How can a small protein grip a surface that mixes aromatic rings with charged and polar groups? Rings favor nonpolar cover, while polar groups need partners to replace the water they lose. Here the target is the regulatory protein RecX from a Bacillota bacterium, and the binder is a nanobody.

Target sequence: MTRKQNQKNQKPNNPKERAVRLLSYRNYTSAELRERLEREDYSLDEIESAIGWLEEIGYLNDQTTAELWVDHRNRFRPTGIYGLKRELEQKGVDAEIIDAVINTPEEDYDLALKLAKTRLERLKNLPTQKQYQRTAGLLQRRGFSWDVINKVLGSLFNSSLDTDL

Starting nanobody: QVQLVESGGGSVQAGGSLRLSCAASGSNFILNEMGWYRQAPGKQRELVAAIIGLGIIEYADFVKGRFTISRDNAKNTVYLQMNSLKPEDTAVYYCKASVRYLSSGPYRYDYWGQGTQVTVSS

Here is the predicted structure of the unmutated complex.
Amino acid sequence: MTRKQNQKNQKPNNPKERAVRLLSYRNYTSAELRERLEREDYSLDEIESAIGWLEEIGYLNDQTTAELWVDHRNRFRPTGIYGLKRELEQKGVDAEIIDAVINTPEEDYDLALKLAKTRLERLKNLPTQKQYQRTAGLLQRRGFSWDVINKVLGSLFNSSLDTDL
Amino acid sequence: QVQLVESGGGSVQAGGSLRLSCAASGSNFILNEMGWYRQAPGKQRELVAAIIGLGIIEYADFVKGRFTISRDNAKNTVYLQMNSLKPEDTAVYYCKASVRYLSSGPYRYDYWGQGTQVTVSS
């Protein structure tokens, strides 16, 4: 088969068409889509024109994409404010957007409390000190702040810590 | 606007395998989530596996490596390969797609399949 057949499988000359196809498969931040198109050897001028057009017509929106990320984390893998910020920074989301979409301290507390309670169901057979230590470690690894962690642990272990052996 | 076509359910003996398929049809949308949930009698519907926006795959804890979700990028189709099936996997399995229409701004729309029965006998 000749150049005609191979052209069916090659990237479009216009990055707008390629970008629309990529967005039909998943959401991207502007930074992620830019990086992908650069790896596919589109010129910077072409890429920035495509990004600007996609933002104008609503196909790209970093606010919406960041909100989706936070929603999915809250539903499937509760992640504290520091963790969410780091992940969104790694995706190239602007700091103003990050600050607007991350959980409030109250939401963070509620998520951490729910996660801690679920984990404690699996730790019932351990001594209270080990339950405390493992729950704290989980919350820390998920990027919850020390203020939230201490508040959650205080709520769950207060009577045990006061009187515990 | 978005229509989900499920296939692949049925009956199998414990230790067996099934492969579920779900195709999302329609145009002018961005997929936020596509995957599988299940509901056993007397229980609430629960996640099994999903491919979430930004390309993240999530599995429920009970899957423990037995199931694999995959997507055919060209067809908006997800597959759930279910191996080492157990009687407790018996449930109605629902395909879910969550989309954002390009004409509707930030609003998210969820679509569910009709469900397919999976029955695992001892």

Every structure is a model, so take each effect on binding as a prediction rather than a measurement. Numbering is sequential along each chain, and CDR1 to CDR3 are the nanobody's binding loops. Each variant edits the parent, the best binder so far. The first parent has no reliable docked position.

## Positions 32 and 54

Which way does predicted affinity move with asparagine 32 to serine and leucine 54 to lysine? Downward. CDR1 gets a smaller polar group and CDR2 a positive charge, but neither design docks convincingly, so contacts cannot say why.

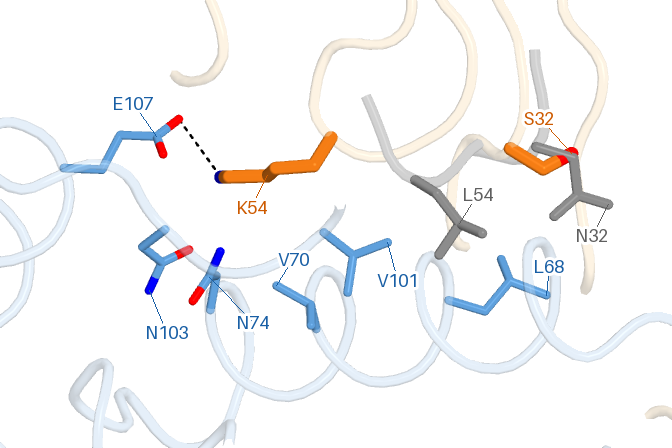
Positions 32 and 54 overlaid near target Leu68, Val70 and Asn74, with old side chains gray, new ones orange and target residues blue. Each close-up shows one of several predicted models, with close polar atoms joined by dashes; the description keeps to bonds found in a majority of the models.

## Positions 31 and 108

Do leucine 31 to serine and arginine 108 to lysine improve predicted binding? No, they worsen it. CDR1 loses a nonpolar side chain and CDR3 keeps its charge, again with no trustworthy interface to inspect.

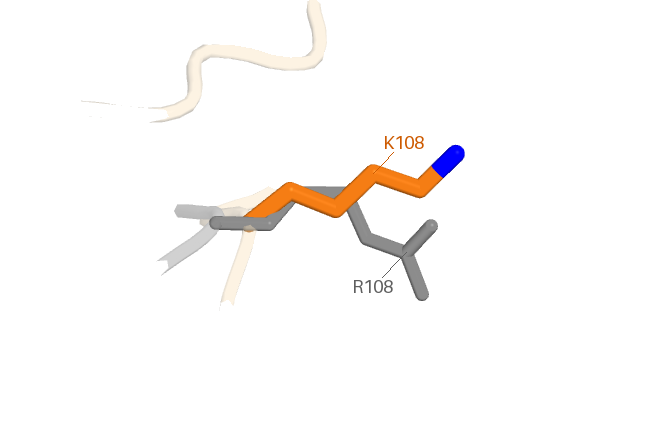
Arginine 108 to lysine, with no target residue near enough to draw.

## Positions 29 and 102

How do phenylalanine 29 to methionine and leucine 102 to proline alter recognition? In the model it improves greatly, and this variant becomes the parent. A defined interface appears: Pro102 in CDR3 rests against target Gly58 and Tyr59, while Met29 in CDR1 grazes target Ser24. Proline may stiffen the loop into a useful shape, though either edit could be responsible.

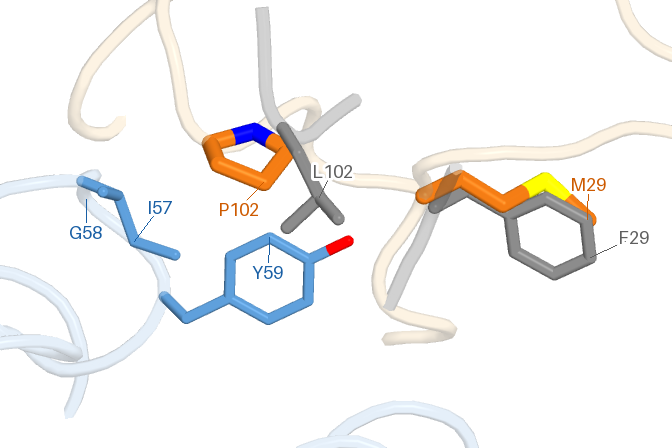
The edits at 29 and 102, with target Ile57, Gly58 and Tyr59.

## Positions 100 and 102

What is your estimate for arginine 100 to aspartate with proline 102 to glutamate? Binding weakens sharply, by this prediction. The parent's Arg100 hydrogen-bonds to target Asn27 and the backbone of Gly58 and Tyr59, and lies against Thr64. Aspartate lacks its reach and donor groups, and glutamate puts charge where proline packs. The docking becomes uncertain.

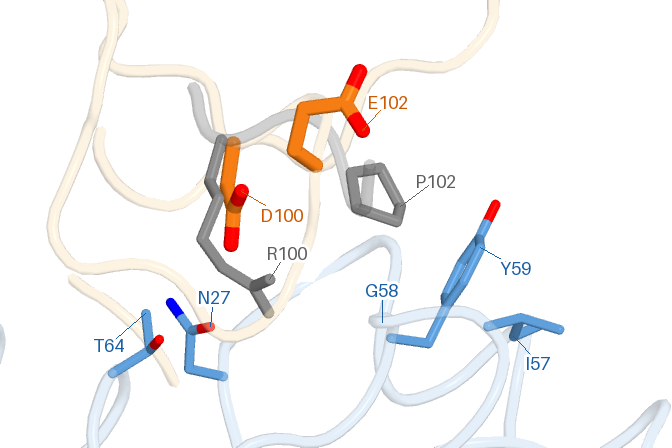
The edits at 100 and 102, overlaid near target Asn27, Gly58, Tyr59 and Thr64.

## Positions 33 and 108

Is glutamate 33 to asparagine with arginine 108 to tyrosine bad news for predicted binding? Yes, very. The parent's Glu33 forms a salt bridge with target Arg75, and its Arg108 another with target Asp71. Neutral replacements can make neither, and no dependable placement remains.

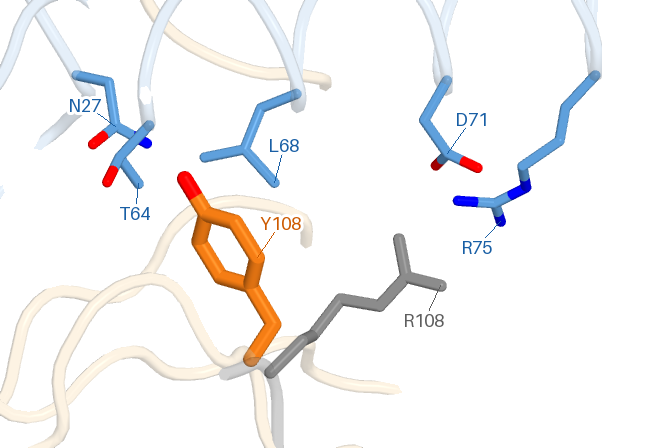
Arginine 108 to tyrosine, overlaid near target Leu68, Asp71 and Arg75.

## Positions 30 and 31

Where does computed affinity go with isoleucine 30 to aspartate and leucine 31 to phenylalanine? Steeply down. The parent's Ile30 lies against target Tyr59, while its Leu31 skims target Ser24 through Asn27. A carboxylate probably makes poor cover for that ring, and the variant finds no clear seat.

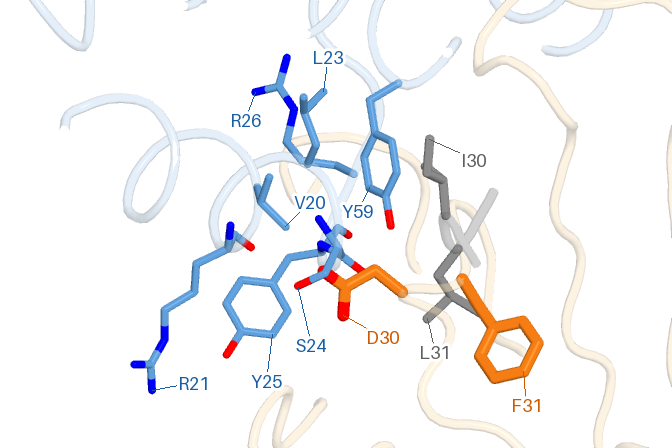
The edits at 30 and 31, overlaid near target Ser24, Tyr25 and Tyr59.

## Positions 31 and 108 again

Do leucine 31 to tyrosine and arginine 108 to isoleucine help binding? No, it is predicted to be much worse, without a credible complex. Isoleucine gives up the bridge to target Asp71, and tyrosine may crowd CDR1's light contact.

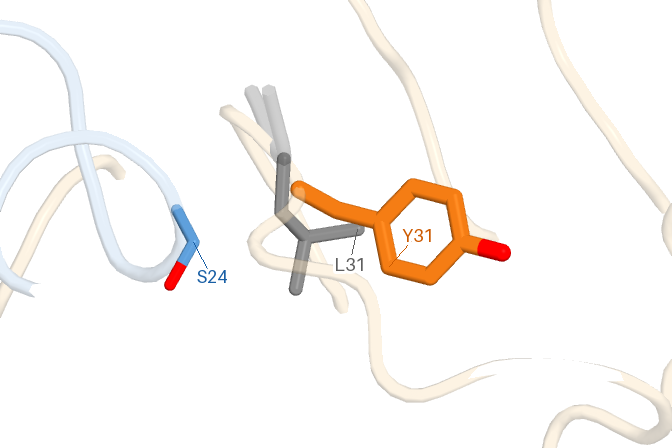
Leucine 31 to tyrosine, overlaid beside target Ser24.

## Positions 54 and 96

What happens to recognition with leucine 54 to tyrosine and lysine 96 to glutamate? The modelled fit deteriorates badly. The parent's Lys96 sits near target Arg75, so reversing its charge looks sensible. But its Leu54 nestles against target Thr65, Trp69 and Lys91, with a backbone hydrogen bond to Arg26, and a ring may not fit there. With the docking unresolved, we cannot separate the effects.

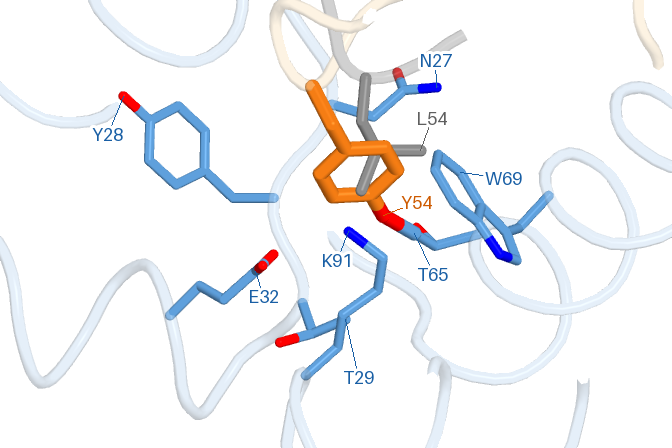
Leucine 54 to tyrosine, near target Thr65, Trp69 and Lys91.

## Positions 31 and 33

Would you expect leucine 31 to asparagine and glutamate 33 to asparagine to strengthen, weaken or preserve binding? They weaken it greatly, by this estimate, leaving its geometry unclear. Both variants carrying Asn33 fare badly, suggesting that the bridge to target Arg75 matters, though neither isolates it.

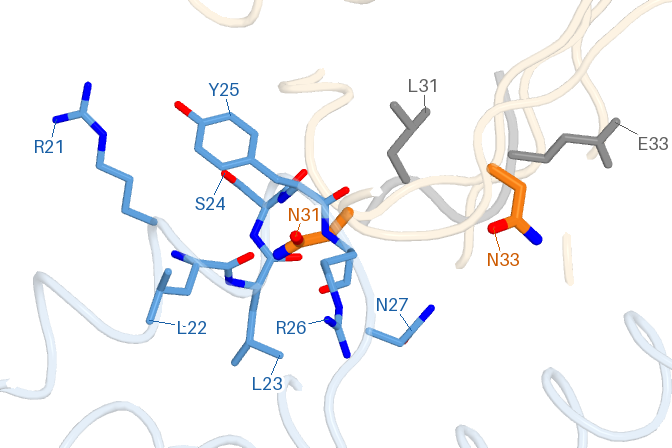
The edits at 31 and 33, overlaid near target Ser24 through Asn27.

## Positions 54 and 102

Should we worry about leucine 54 to isoleucine with proline 102 to glutamate? Yes, predicted binding falls heavily and loses its defined arrangement. Isoleucine only shifts a branch near target Trp69. Glu102, again replacing the ring against target Tyr59, is the likelier suspect.

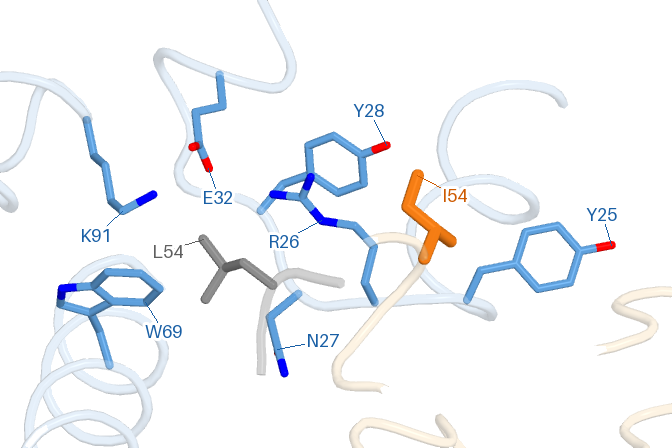
Leucine 54 to isoleucine, overlaid near target Arg26, Trp69 and Lys91.

## Positions 31 and 52

Which direction does expected affinity take with leucine 31 to isoleucine and isoleucine 52 to arginine? Far downward, with no settled docking. The parent's Ile52, in CDR2, covers target His72 and Phe76. Arginine brings length and positive charge to that aromatic patch, near target Arg75, plausibly a greater disturbance than the conservative CDR1 edit.

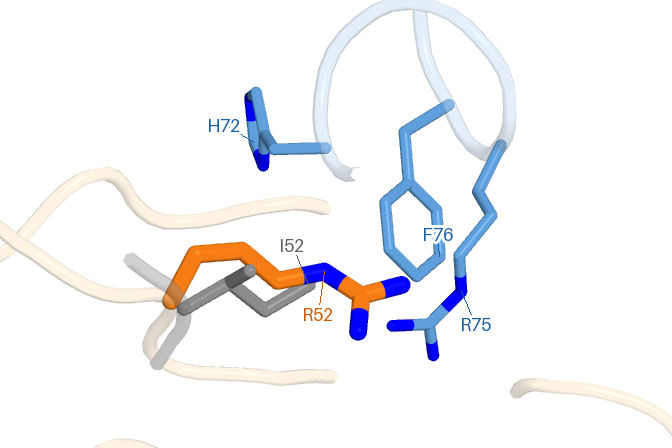
Isoleucine 52 to arginine, overlaid near target His72, Arg75 and Phe76.

## Positions 56 and 58

Is binding better with isoleucine 56 to threonine and glutamate 58 to threonine? No, the prediction is far worse. The parent's Ile56 contacts target Trp69 and His72, and its Glu58 hydrogen-bonds to that histidine and leans on target Phe76. Threonines may be too short to cover these rings, and the complex becomes doubtful.

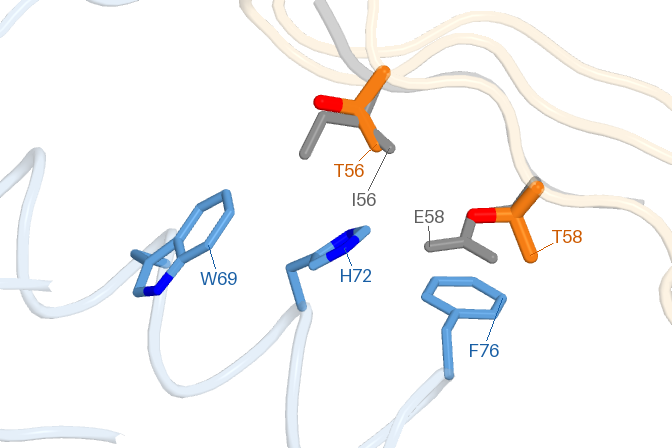
Threonines at 56 and 58, overlaid near target Trp69, His72 and Phe76.

## Positions 29 and 55

How does recognition respond to methionine 29 to tryptophan and glycine 55 to glutamine? It worsens markedly in the model, which cannot place the binder reliably. The old residues only brush target Ser24 and Arg26, respectively, so lost contacts explain little. Added bulk or lost glycine flexibility may reshape the loops.

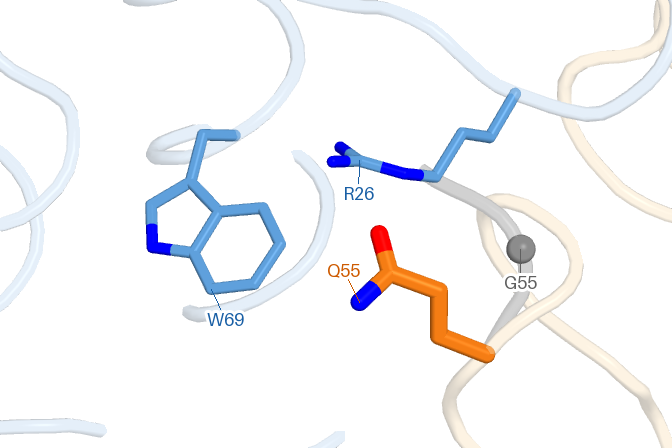
Glycine 55 to glutamine, near target Arg26 and Trp69.

## Positions 54 and 106

Your best guess for leucine 54 to glutamine with proline 106 to serine? Binding strengthens, by this estimate, giving a new parent. Gln54 trades leucine's contacts with target Thr65 and Trp69 for hydrogen bonds to target Glu32, Lys91 and the Asn27 backbone. In CDR3, where proline only grazes the surface, Ser106 hydrogen-bonds to target Glu67 and touches Leu68. Either edit could help by supplying polar partners. Elsewhere, binder Arg71 meets target Tyr25, while binder Arg100 loses its bond to target Gly58.

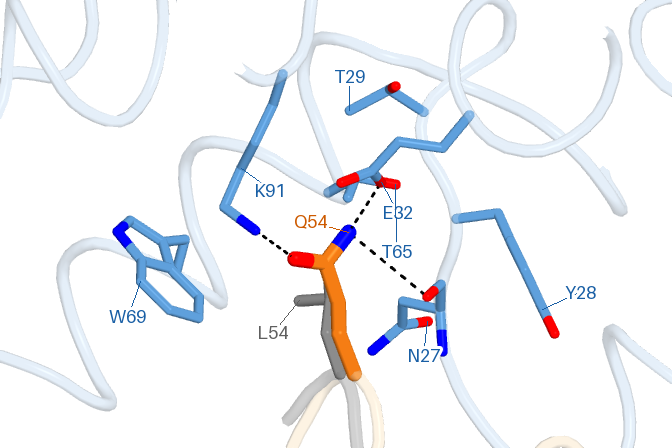
Leucine 54 to glutamine, near target Asn27, Glu32 and Lys91.

## Positions 31 and 53

Do leucine 31 to histidine and glycine 53 to glutamine spell trouble? Yes, a large predicted loss. The parent's residues bond backbone to backbone with target Ser24 and Asn27, respectively. Their replacements still bond to those backbones, but the binder shifts, and its Gln54 loses its bonds to target Glu32 and Lys91. A new salt bridge from binder Glu58 to target Arg73 apparently cannot compensate.

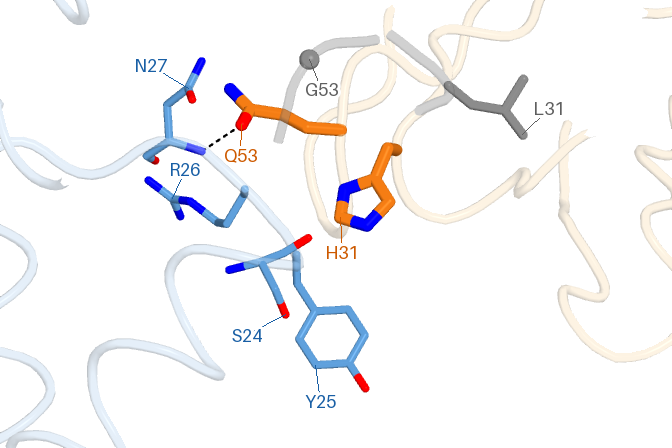
The edits at 31 and 53, overlaid near target Ser24 through Asn27.

## Positions 28 and 54

Does modelled affinity rise or fall with asparagine 28 to leucine and glutamine 54 to methionine? It falls. Binder residue 28 swaps a glancing contact with target Tyr59 for one with Ser24. Met54 reaches target Thr65 and Trp69 but cannot reproduce glutamine's side-chain hydrogen bonds. Binder Gly53 also loses its backbone bond to target Asn27, which may contribute.

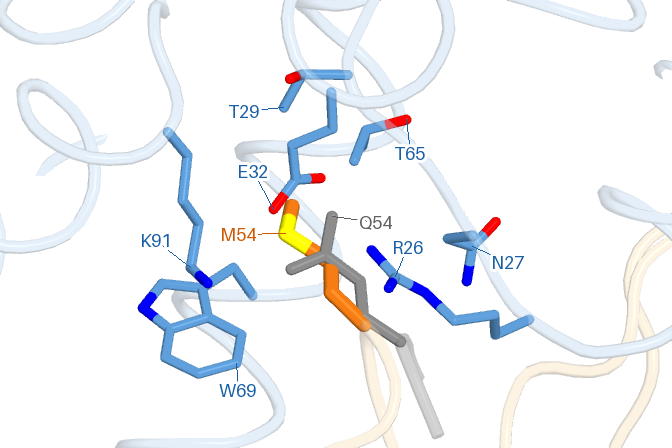
Glutamine 54 to methionine, near target Asn27, Thr65, Trp69 and Lys91.

## Positions 54 and 108

Do glutamine 54 to leucine and arginine 108 to tryptophan improve predicted binding? Yes, and both edits are kept. Leu54 gives up glutamine's hydrogen bonds to rest on target Leu68 and Trp69. Trp108 sacrifices the salt bridge but lies against target Leu68 and Asp71, removing a positive charge near target Arg75. Better nonpolar cover and less repulsion may outweigh the losses, though neither edit is tested alone. Binder Asn28 and Tyr37 also gain hydrogen bonds to target Tyr59 and Arg75, respectively, while binder Leu31 and Arg100 lose theirs to target Ser24 and Asn27.

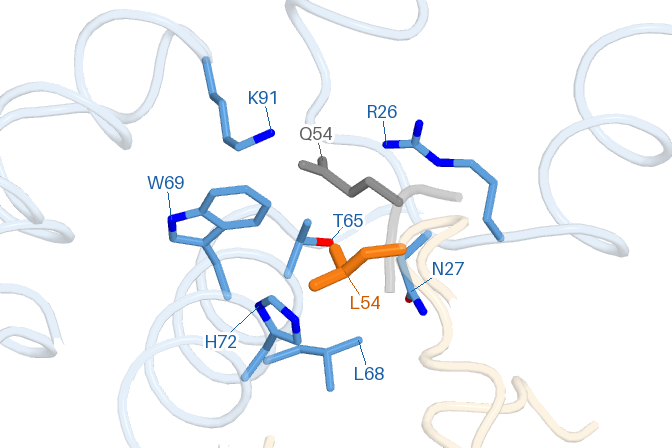
Glutamine 54 to leucine, near target Leu68, Trp69 and His72.

## What the target wants

This last variant is the best overall, with a confidently modelled interface and far better predicted binding than the start. It carries Met29, Pro102, Ser106 and Trp108, with Leu54 restored.

Final nanobody: QVQLVESGGGSVQAGGSLRLSCAASGSNMILNEMGWYRQAPGKQRELVAAIIGLGIIEYADFVKGRFTISRDNAKNTVYLQMNSLKPEDTAVYYCKASVRYPSSGSYWYDYWGQGTQVTVSS

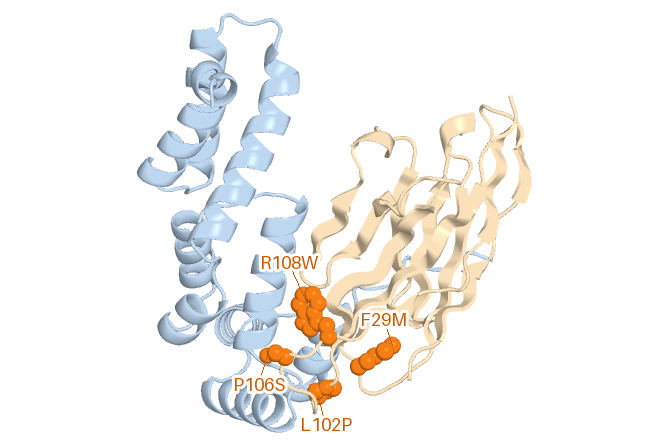
The final complex, with the target pale blue, the binder pale orange and side chains differing from the start as orange spheres.

The predictions favor nonpolar cover in two places. Binder Ile52, Leu54, Ile56, Trp108 and framework Leu47 spread across target Leu68, Trp69, His72 and Phe76, while binder Ile30 and Pro102 meet target Tyr59. Glutamine also serves at binder position 54, by finding polar partners.

Around these patches, the models favor matched polar groups: binder Glu33 for target Arg75, Glu58 for His72, Ser106 for Glu67, and Arg100 for Thr64 and the Gly58 backbone. Binder Gly53 lies close against target Asn27.

They argue against charges at binder positions 30, 52 and 102, neutralising Glu33, shortening residues 56, 58 or 100, and enlarging either glycine at 53 and 55. No variant replacing Leu31 improves on its parent. Because every edit comes paired, these preferences remain inferences about individual positions.